# Minibinder substitutions against a DUF1456 family protein

The binder covers a surface of helices and loops on its target, a DUF1456 family protein. The surface is rich in arginine and lysine, with some hydrophobic and acidic side chains among them. The starting design is an acidic, helical minibinder of 91 residues.

Target sequence: MINNDVLRSIRYMLDLSDGKVVELIHLADADAPVTKEDVQGFLKKDNEPGYLECGNQTLALFLDGLVFHRRGKDDSRPARPPEKRVTNNVVLKKLRVAFELKDVDMHEILEAAGLPISKPELSALFRQSDHKNFKLCGDQLLRNFLKGLTMRVRGNG

Starting binder: QLFDFNRSGRLSRSEVRRYFQEILDQVREGTMSEDDFVDFMNLFGYGDLVEDMDMVAGGRLSENDREILREIISDDDFVDDFNEFLEEQQQ

Here is the predicted structure of the unmutated complex.
């Protein structure tokens, strides 16, 4: 998925203000040169005036900030560099860690979105990209995962 | 307690799970460092996931993180990788 679409989907899922998006980015890196005006540009569609492309570093910091926000941050530990490239697999991993999603949660989310996957396929999505059993997360899979997680978070019953 | 291996010397899924549970216990007790655990999981292609779990407050695997890892190591592909690792250690 395009980085802007990922950011916009998670902002909707969690009902984040533009200021909260900045706050999460700065939770991962207080010196990140990202303003509220930048976030407003990131949230526009690519055919709208004022559209601003969301870079990999900005999305990586946002995802790390989301993990810290939901689970806490240990300031006594050395900072780790953010992901240089945010693949769909990275997005899945960060959301799985942030929401503490077990296999059953992952399967339920995808089933609710109408895209069930096998247990081996789920496991392969979380292998490192240089592993023989790695499976690349496609855009359809991530889009349906974000849809199913949104249904779970916003008002599922 | 009697622990049986299969005839090929290959560990079963349940035996791999027991071995891995001992490793998780060593991490909890401090006998194995978190950095060593990350390096161990890198052998199986899960080091990046474990690093992300470790960056949160407390710096220790939560009970939910441990449950996620136990689910991962129950996969047939992981069991195969674990047995390949053990065969390499015998050389």
């Amino acid at each position: 998925m395009i980085n802007n679409d990922v950011l916009r989907s998670i902002r909707y899922m969690l009902d984040l203000s533009d200021g909260k998006v900045v706050e999460l980015i700065h939770l991962a890196d207080a010196d990140a040169p990202v303003t509220k005006e930048d976030v407003q540009g990131f949230l526009k569609k690519d055919n709208e005036p004022g559209y601003l492309e969301c870079g990999n570093q900005t999305l990586a910091l946002f995802l790390d900030g989301l993990v810290f926000h939901r689970r806490g941050k240990d300031d006594s530990r050395p900072a780790r560099p953010p992901e240089k490239r945010v693949t769909n697999n990275v997005v899945l991993k960060k959301l799985r860690v942030a929401f503490e999603l077990k296999d059953v949660d992952m399967h339920e989310i995808l089933e609710a979105a109408g895209l069930p996957i096998s247990k081996p396929e789920l496991s392969a999505l979380f292998r490192q990209s240089d592993h023989k059993n790695f499976k690349l997360c496609g855009d359809q899979l991530l889009r349906n995962f974000l849809k199913g997680l949104t249904m779970r978070v916003r008002g599922n019953g | 307690q009697l622990f049986d291996f299969n005839r090929s010397g290959r560990l079963s899924r349940s035996e791999v799970r027991r071995y891995f549970q001992e490793i998780l216990d060593q991490v909890r007790e401090g006998t194995m460092s978190e950095d060593d655990f990350v390096d161990f999981m890198n052998l199986f292609g899960y080091g990046d996931l474990v690093e992300d779990m470790d960056m949160v407050a407390g710096g220790r695997l939560s009970e939910n993180d441990r449950e996620i890892l136990r689910e991962i190591i129950s996969d047939d592909d992981f069991v195969d990788d674990f047995n390949e690792f053990l065969e390499e250690q015998q050389q």

All structures and outcomes here are model predictions, plausible but untested by experiment. Each mutant is built on the current lead, the best design up to that point, and compared with it. Substitutions are always in the binder and come in pairs, so individual effects are inferred.

## 1. Positions 81 and 84

Glutamate in place of Asp81, with tyrosine in place of Glu84, is likely a wash. Both original helix 5 residues form salt bridges with the target's Lys132, and both bridges disappear. Glu81 still reaches the target's Arg127 and His131 and adds a hydrogen bond to Asn133, while Tyr84 finds no lasting partner. The lysine pairing appears dispensable, and the starting design remains the current lead.

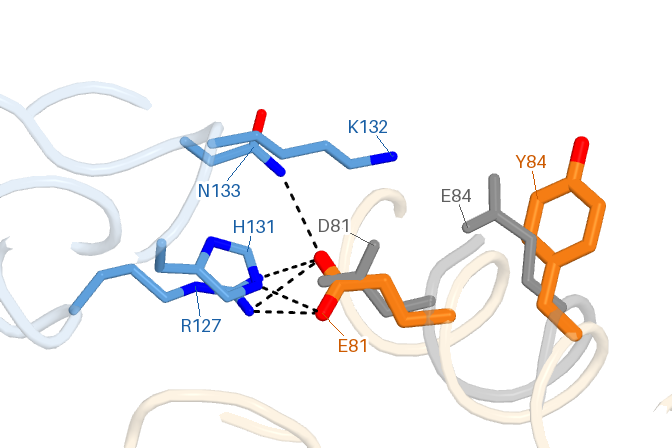
Glutamate in place of Asp81 and tyrosine in place of Glu84 near the target's Arg127, His131, Lys132 and Asn133, with old side chains gray, new ones orange and target residues blue. Only one of the repeated predictions is pictured each time, with dashes for its possible hydrogen bonds; a bond that most other predictions lack is treated as absent in the text.

## 2. Positions 46 and 84

Calculations indicate that leucine in place of Tyr46, with valine in place of Glu84, is neutral toward complex formation. Tyr46, in helix 3, hydrogen-bonds to the target's Ser123 and Arg127 and rests against Phe126 and Arg127. Leucine keeps only the Arg127 packing and adds a backbone hydrogen bond to the target's Gln128, so a sizeable hydrophobic side chain may suffice. Val84 gives up the bridge to the target's Lys132. Neither substitution is kept.

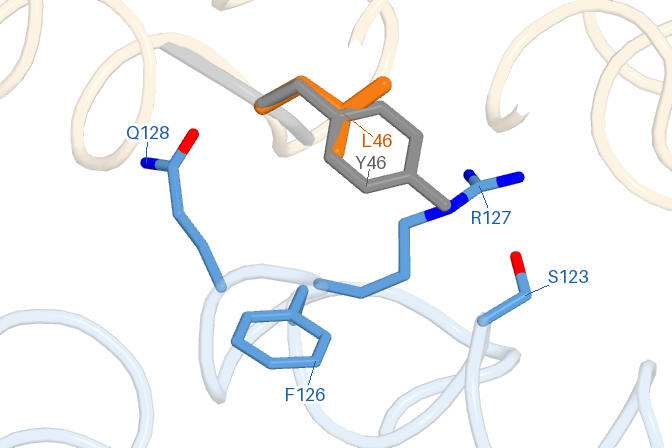
Leucine in place of Tyr46, beside the target's Ser123, Phe126, Arg127 and Gln128.

## 3. Positions 54 and 57

With alanine in place of Asp54 and phenylalanine in place of Ala57, the binder is expected to bind less strongly. Ala54, in helix 3, cannot maintain the salt bridge to the target's Arg77. In the following loop, Ala57 lies against the target's Gly72 and shares a backbone hydrogen bond with it, whereas phenylalanine only grazes Asp74. The ring may be too bulky for this close approach. The current lead stays.

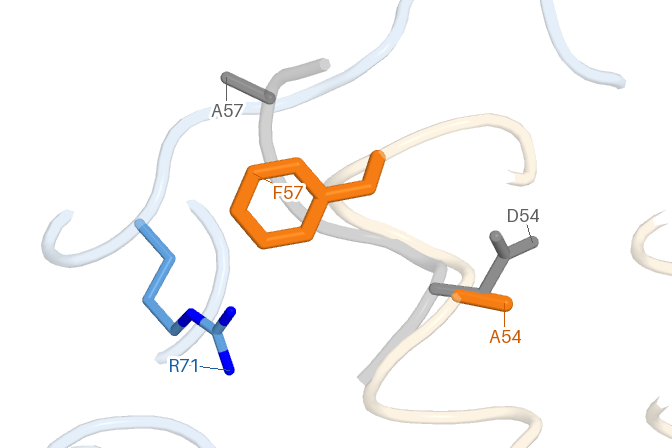
Phenylalanine in place of Ala57 and alanine in place of Asp54 with the target's Arg71, the old binder overlaid on the new pose.

## 4. Positions 44 and 52

The mutant with histidine in place of Phe44 and tyrosine in place of Asp52 is predicted to lose affinity. His44, in helix 2, retains the backbone hydrogen bond to the target's Arg127. Tyr52, in helix 3, touches more of the target, adding Arg80 and Glu83, but forfeits aspartate's salt bridges to Lys93 and Lys94. Charge plausibly matters more than contact area between these lysines. The pair is dropped.

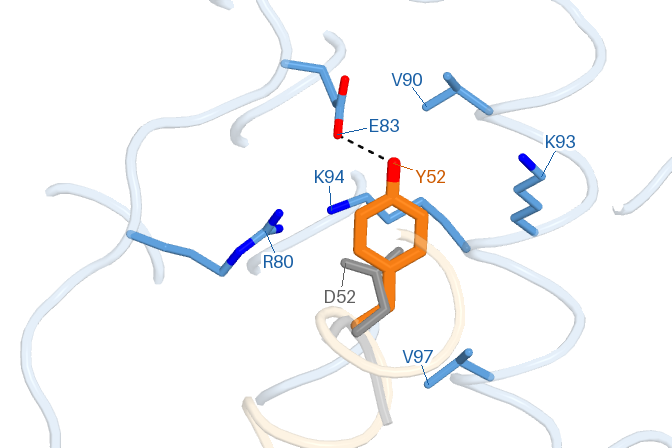
Tyrosine in place of Asp52, among the target's Arg80, Glu83, Lys93, Lys94 and Val97.

## 5. Positions 44 and 77

Modelled binding with methionine in place of Phe44 and glycine in place of Asp77 is worse than that of the current lead. Met44 preserves the backbone bond to the target's Arg127, but Gly77 has no side chain to lay against the target's Asn133 and may loosen helix 5. The binder's Asp48 and Glu71 also lose links to the target's Gln128 and Arg96, respectively. Neither change carries forward.

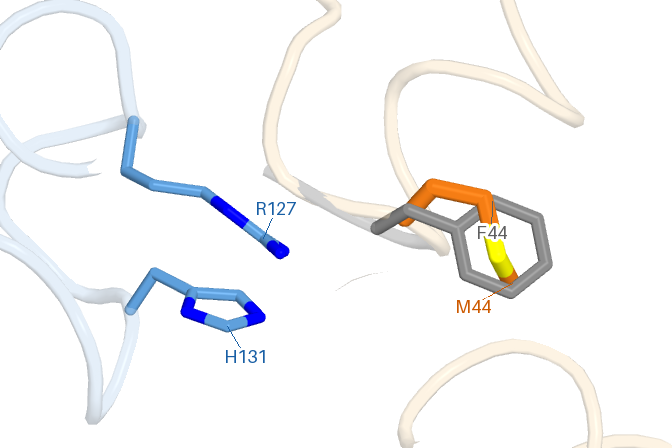
Methionine in place of Phe44, near the target's Arg127 and His131.

## 6. Positions 47 and 56

For asparagine in place of Gly47 and histidine in place of Val56, computed binding is far weaker than the current lead's. Locally, both look reasonable: Asn47, in helix 3, hydrogen-bonds to the target's Gln128, and His56 adds a hydrogen bond to valine's packing on the target's Arg71. However, the binder's Asp48 and Ser62 lose their bonds to those same residues. Crowding is possible, though the contacts hardly explain so large a drop. The lead is unchanged.

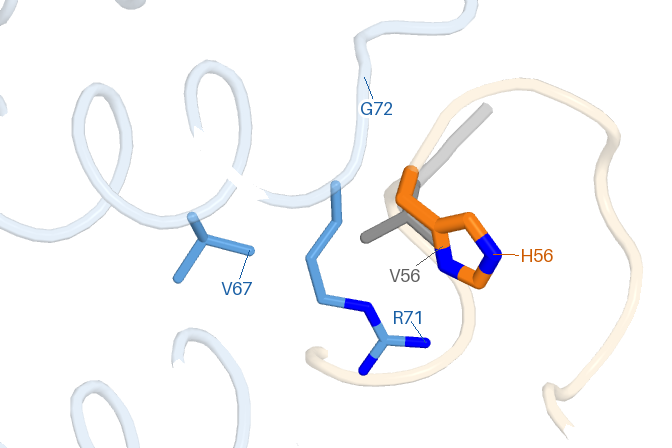
Histidine in place of Val56, beside the target's Val67, Arg71 and Gly72.

## 7. Positions 44 and 57

Aspartate in place of Phe44, with glutamine in place of Ala57, is likely a major setback. The model cannot place this mutant reliably, so its contacts are unknown. Trading an aromatic ring for a charge could disturb helix 2 where it meets the target's Arg127, and glutamine may be too long beside the target's Gly72. The mutant is set aside.

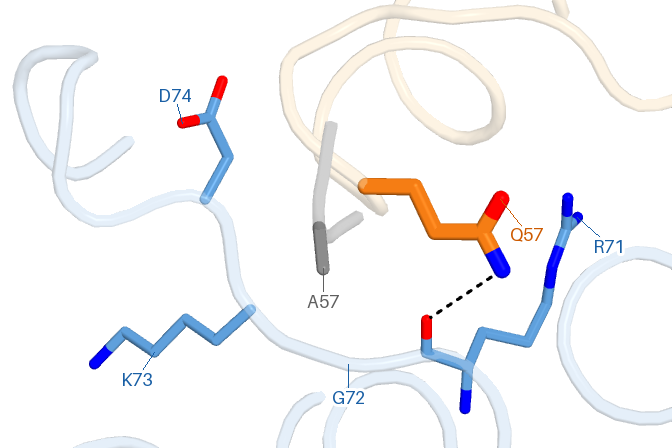
Glutamine in place of Ala57, with the target's Arg71, Gly72, Lys73 and Asp74.

## 8. Positions 45 and 46

Calculations indicate that phenylalanine in place of Gly45, with glycine in place of Tyr46, strongly disfavors complex formation. No dependable binding arrangement emerges. In the current lead, loop residue Gly45 pairs backbone to backbone with the target's Gln128, a fit that a ring could obstruct. Glycine at 46 also removes the side chain that rests on the target's Phe126 and Arg127. Both are discarded.

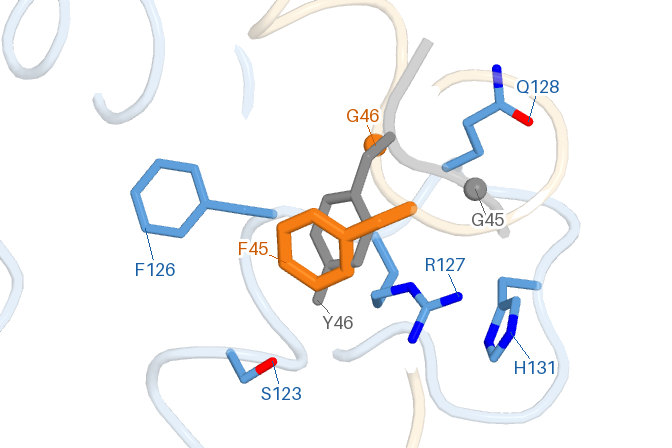
Glycine in place of Tyr46 and phenylalanine in place of Gly45, near the target's Ser123, Phe126, Arg127 and Gln128.

## 9. Positions 46 and 68

Given asparagine in place of Tyr46 and glutamate in place of Ile68, the binder is predicted to bind much less strongly. Its position on the target is again uncertain. Asparagine lacks the hydrophobic bulk shared by tyrosine and leucine. Ile68, in helix 4, sits against the target's Leu101 and Lys102, and glutamate would bring a charge to that packing site, near the target's acidic Glu100. The current lead stands.

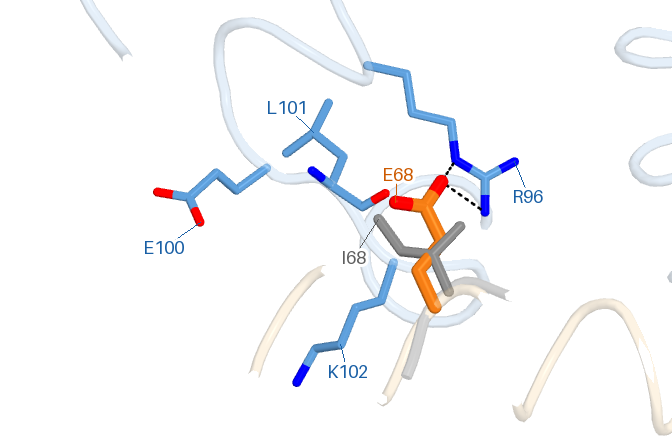
Glutamate in place of Ile68, near the target's Arg96, Glu100, Leu101 and Lys102.

## 10. Positions 56 and 57

The mutant with glycine in place of Val56 and asparagine in place of Ala57 is expected to gain affinity. Gly56 largely gives up valine's packing on the target's Arg71, but the backbones of the binder's Asn57 and Met53 now hydrogen-bond to that arginine. The old bond to the target's Gly72 goes, as do salt bridges from the binder's Glu34 and Asp54 to the target's Arg77. Glycine and asparagine both tolerate unusual backbone angles, which may let the loop settle more comfortably. This mutant becomes the current lead.

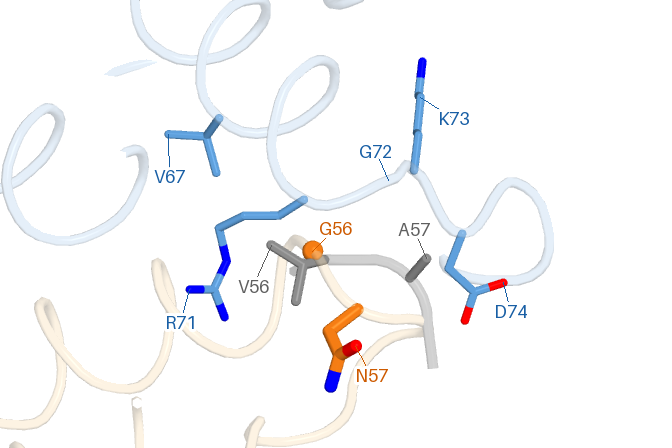
Glycine in place of Val56 and asparagine in place of Ala57, beside the target's Val67, Arg71, Gly72 and Asp74.

## 11. Positions 44 and 71

Predicted binding with methionine in place of Phe44 and asparagine in place of Glu71 falls below that of the current lead. Met44 keeps the backbone bond to the target's Arg127. Asn71, in helix 4, keeps glutamate's contacts with the target's Asp103 while removing a clash of like charges. These contacts do not explain the decline, though methionine at 44 has now appeared in two weaker mutants. The pair is not adopted.

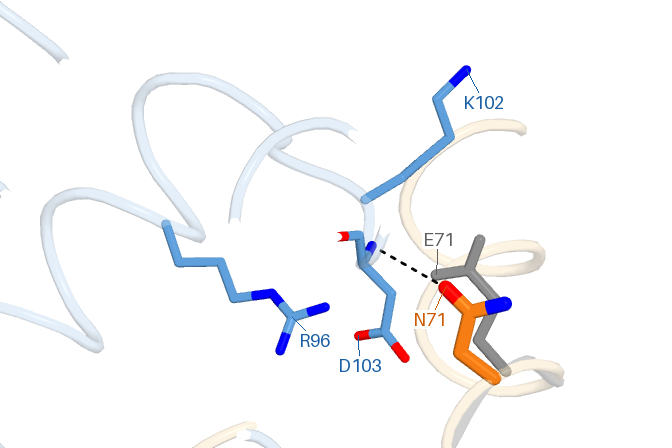
Asparagine in place of Glu71, near the target's Arg96, Lys102 and Asp103.

## 12. Positions 35 and 52

For isoleucine in place of Asp35 and histidine in place of Asp52, modelled binding is far weaker than the current lead's. In the lead, Asp35 of helix 2 pairs with the target's Arg77, and Asp52 with its Arg80, Lys93 and Lys94. Isoleucine makes no stable contact, while histidine keeps the packing but offers only a hydrogen bond to the target's Lys94. New salt bridges from the binder's Asp48 and Asp54 apparently cannot compensate. Both aspartates stay.

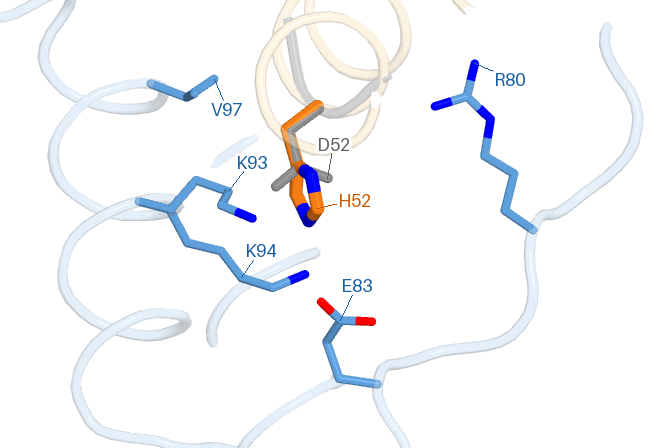
Histidine in place of Asp52, among the target's Arg80, Lys93, Lys94 and Val97.

## 13. Positions 44 and 45

Tryptophan in place of Phe44, with leucine in place of Gly45, is likely a severe setback. The model yields no trustworthy complex. Both substitutions add bulk where the binder's backbone bonds to the target's Arg127 and Gln128, and may hold the chains apart. The current lead is retained.

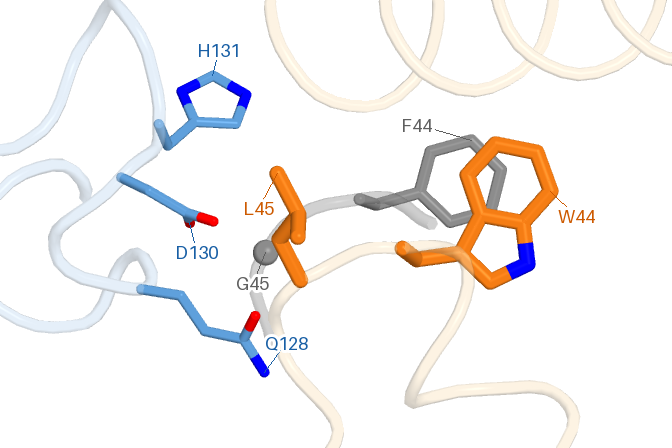
Leucine in place of Gly45 and tryptophan in place of Phe44, near the target's Gln128, Asp130 and His131.

## 14. Positions 54 and 75

Calculations indicate that leucine in place of Asp54, with alanine in place of Asp75, favors complex formation. Asp54 has no persistent partner in the current lead, whereas leucine packs against the target's Arg77, perhaps along the nonpolar stem that alanine scarcely reached. Loop position 75 only brushes the target's Ser123 before and after. Elsewhere, the binder's Gly59 gains a backbone hydrogen bond to the target's Asp74, and the binder's Asp77 a salt bridge to the target's Arg127. Both substitutions enter the current lead.

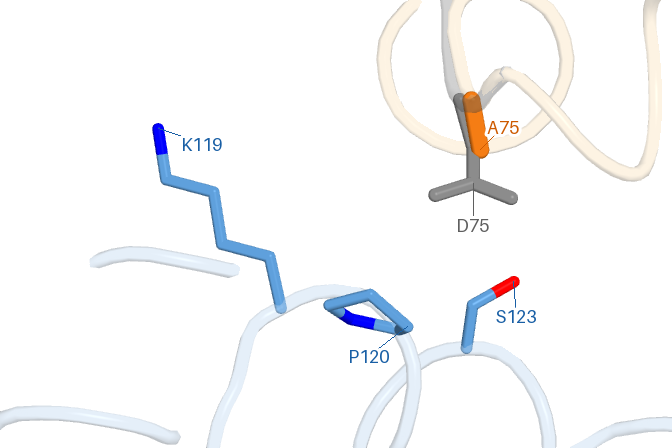
Alanine in place of Asp75, near the target's Lys119, Pro120 and Ser123.

## 15. Positions 49 and 55

With phenylalanine in place of Leu49 and alanine in place of Met55, both in helix 3, the binder is expected to bind less strongly. Phe49 extends leucine's contact with the target's Lys93 to Arg96, Val97 and Phe126. Ala55 gains a backbone bond to the target's Asp74 but abandons methionine's packing on Asp64, Val67 and Phe68. Uncovering that largely hydrophobic patch may outweigh the gains. The lead does not change.

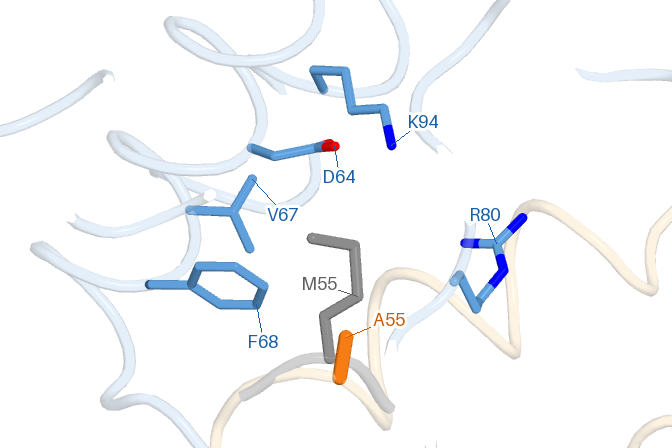
Alanine in place of Met55, with the target's Asp64, Val67, Phe68 and Arg80.

## What the target wants from a binder

The best design is mutant 14, with leucine in place of Asp54, glycine in place of Val56, asparagine in place of Ala57 and alanine in place of Asp75. It is predicted to bind far better than the starting design, with a confidently modelled interface.

Final binder: QLFDFNRSGRLSRSEVRRYFQEILDQVREGTMSEDDFVDFMNLFGYGDLVEDMLMGNGGRLSENDREILREIISADDFVDDFNEFLEEQQQ

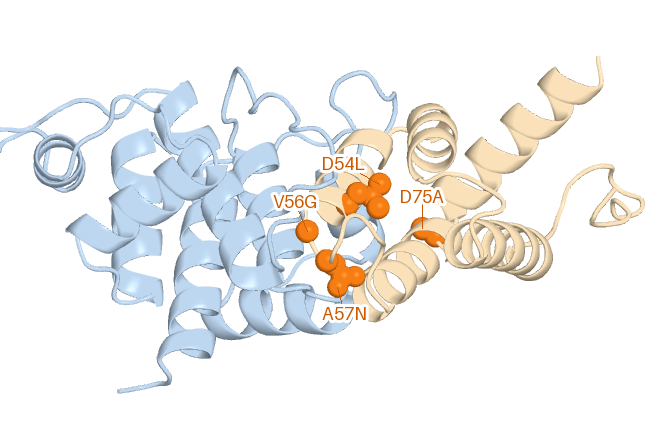
The whole final complex, with the target pale blue, the binder pale orange and side chains that differ from the start as orange spheres.

The predictions favor an acidic binder with well-placed hydrophobic side chains, although no substitution is tested alone. Binder position 52 appears to need its negative charge against the target's Arg80, Lys93 and Lys94. Hydrophobic residues suit binder positions 46 (tyrosine or leucine, against the target's Arg127), 54 (leucine, against Arg77), 55 (methionine, against Val67 and Phe68) and 68 (isoleucine, against Leu101 and Lys102).

Close backbone approaches also carry the modelled interface. The predictions favor keeping the binder's Phe44, Gly45 and Gly47 beside the target's Arg127 and Gln128, and its Gly56 and Asn57 beside the target's Arg71. They disfavor added bulk in either stretch, glycine or asparagine at 46, and neutral rings at 52. Binder position 84 appears able to give up its salt bridge at little cost.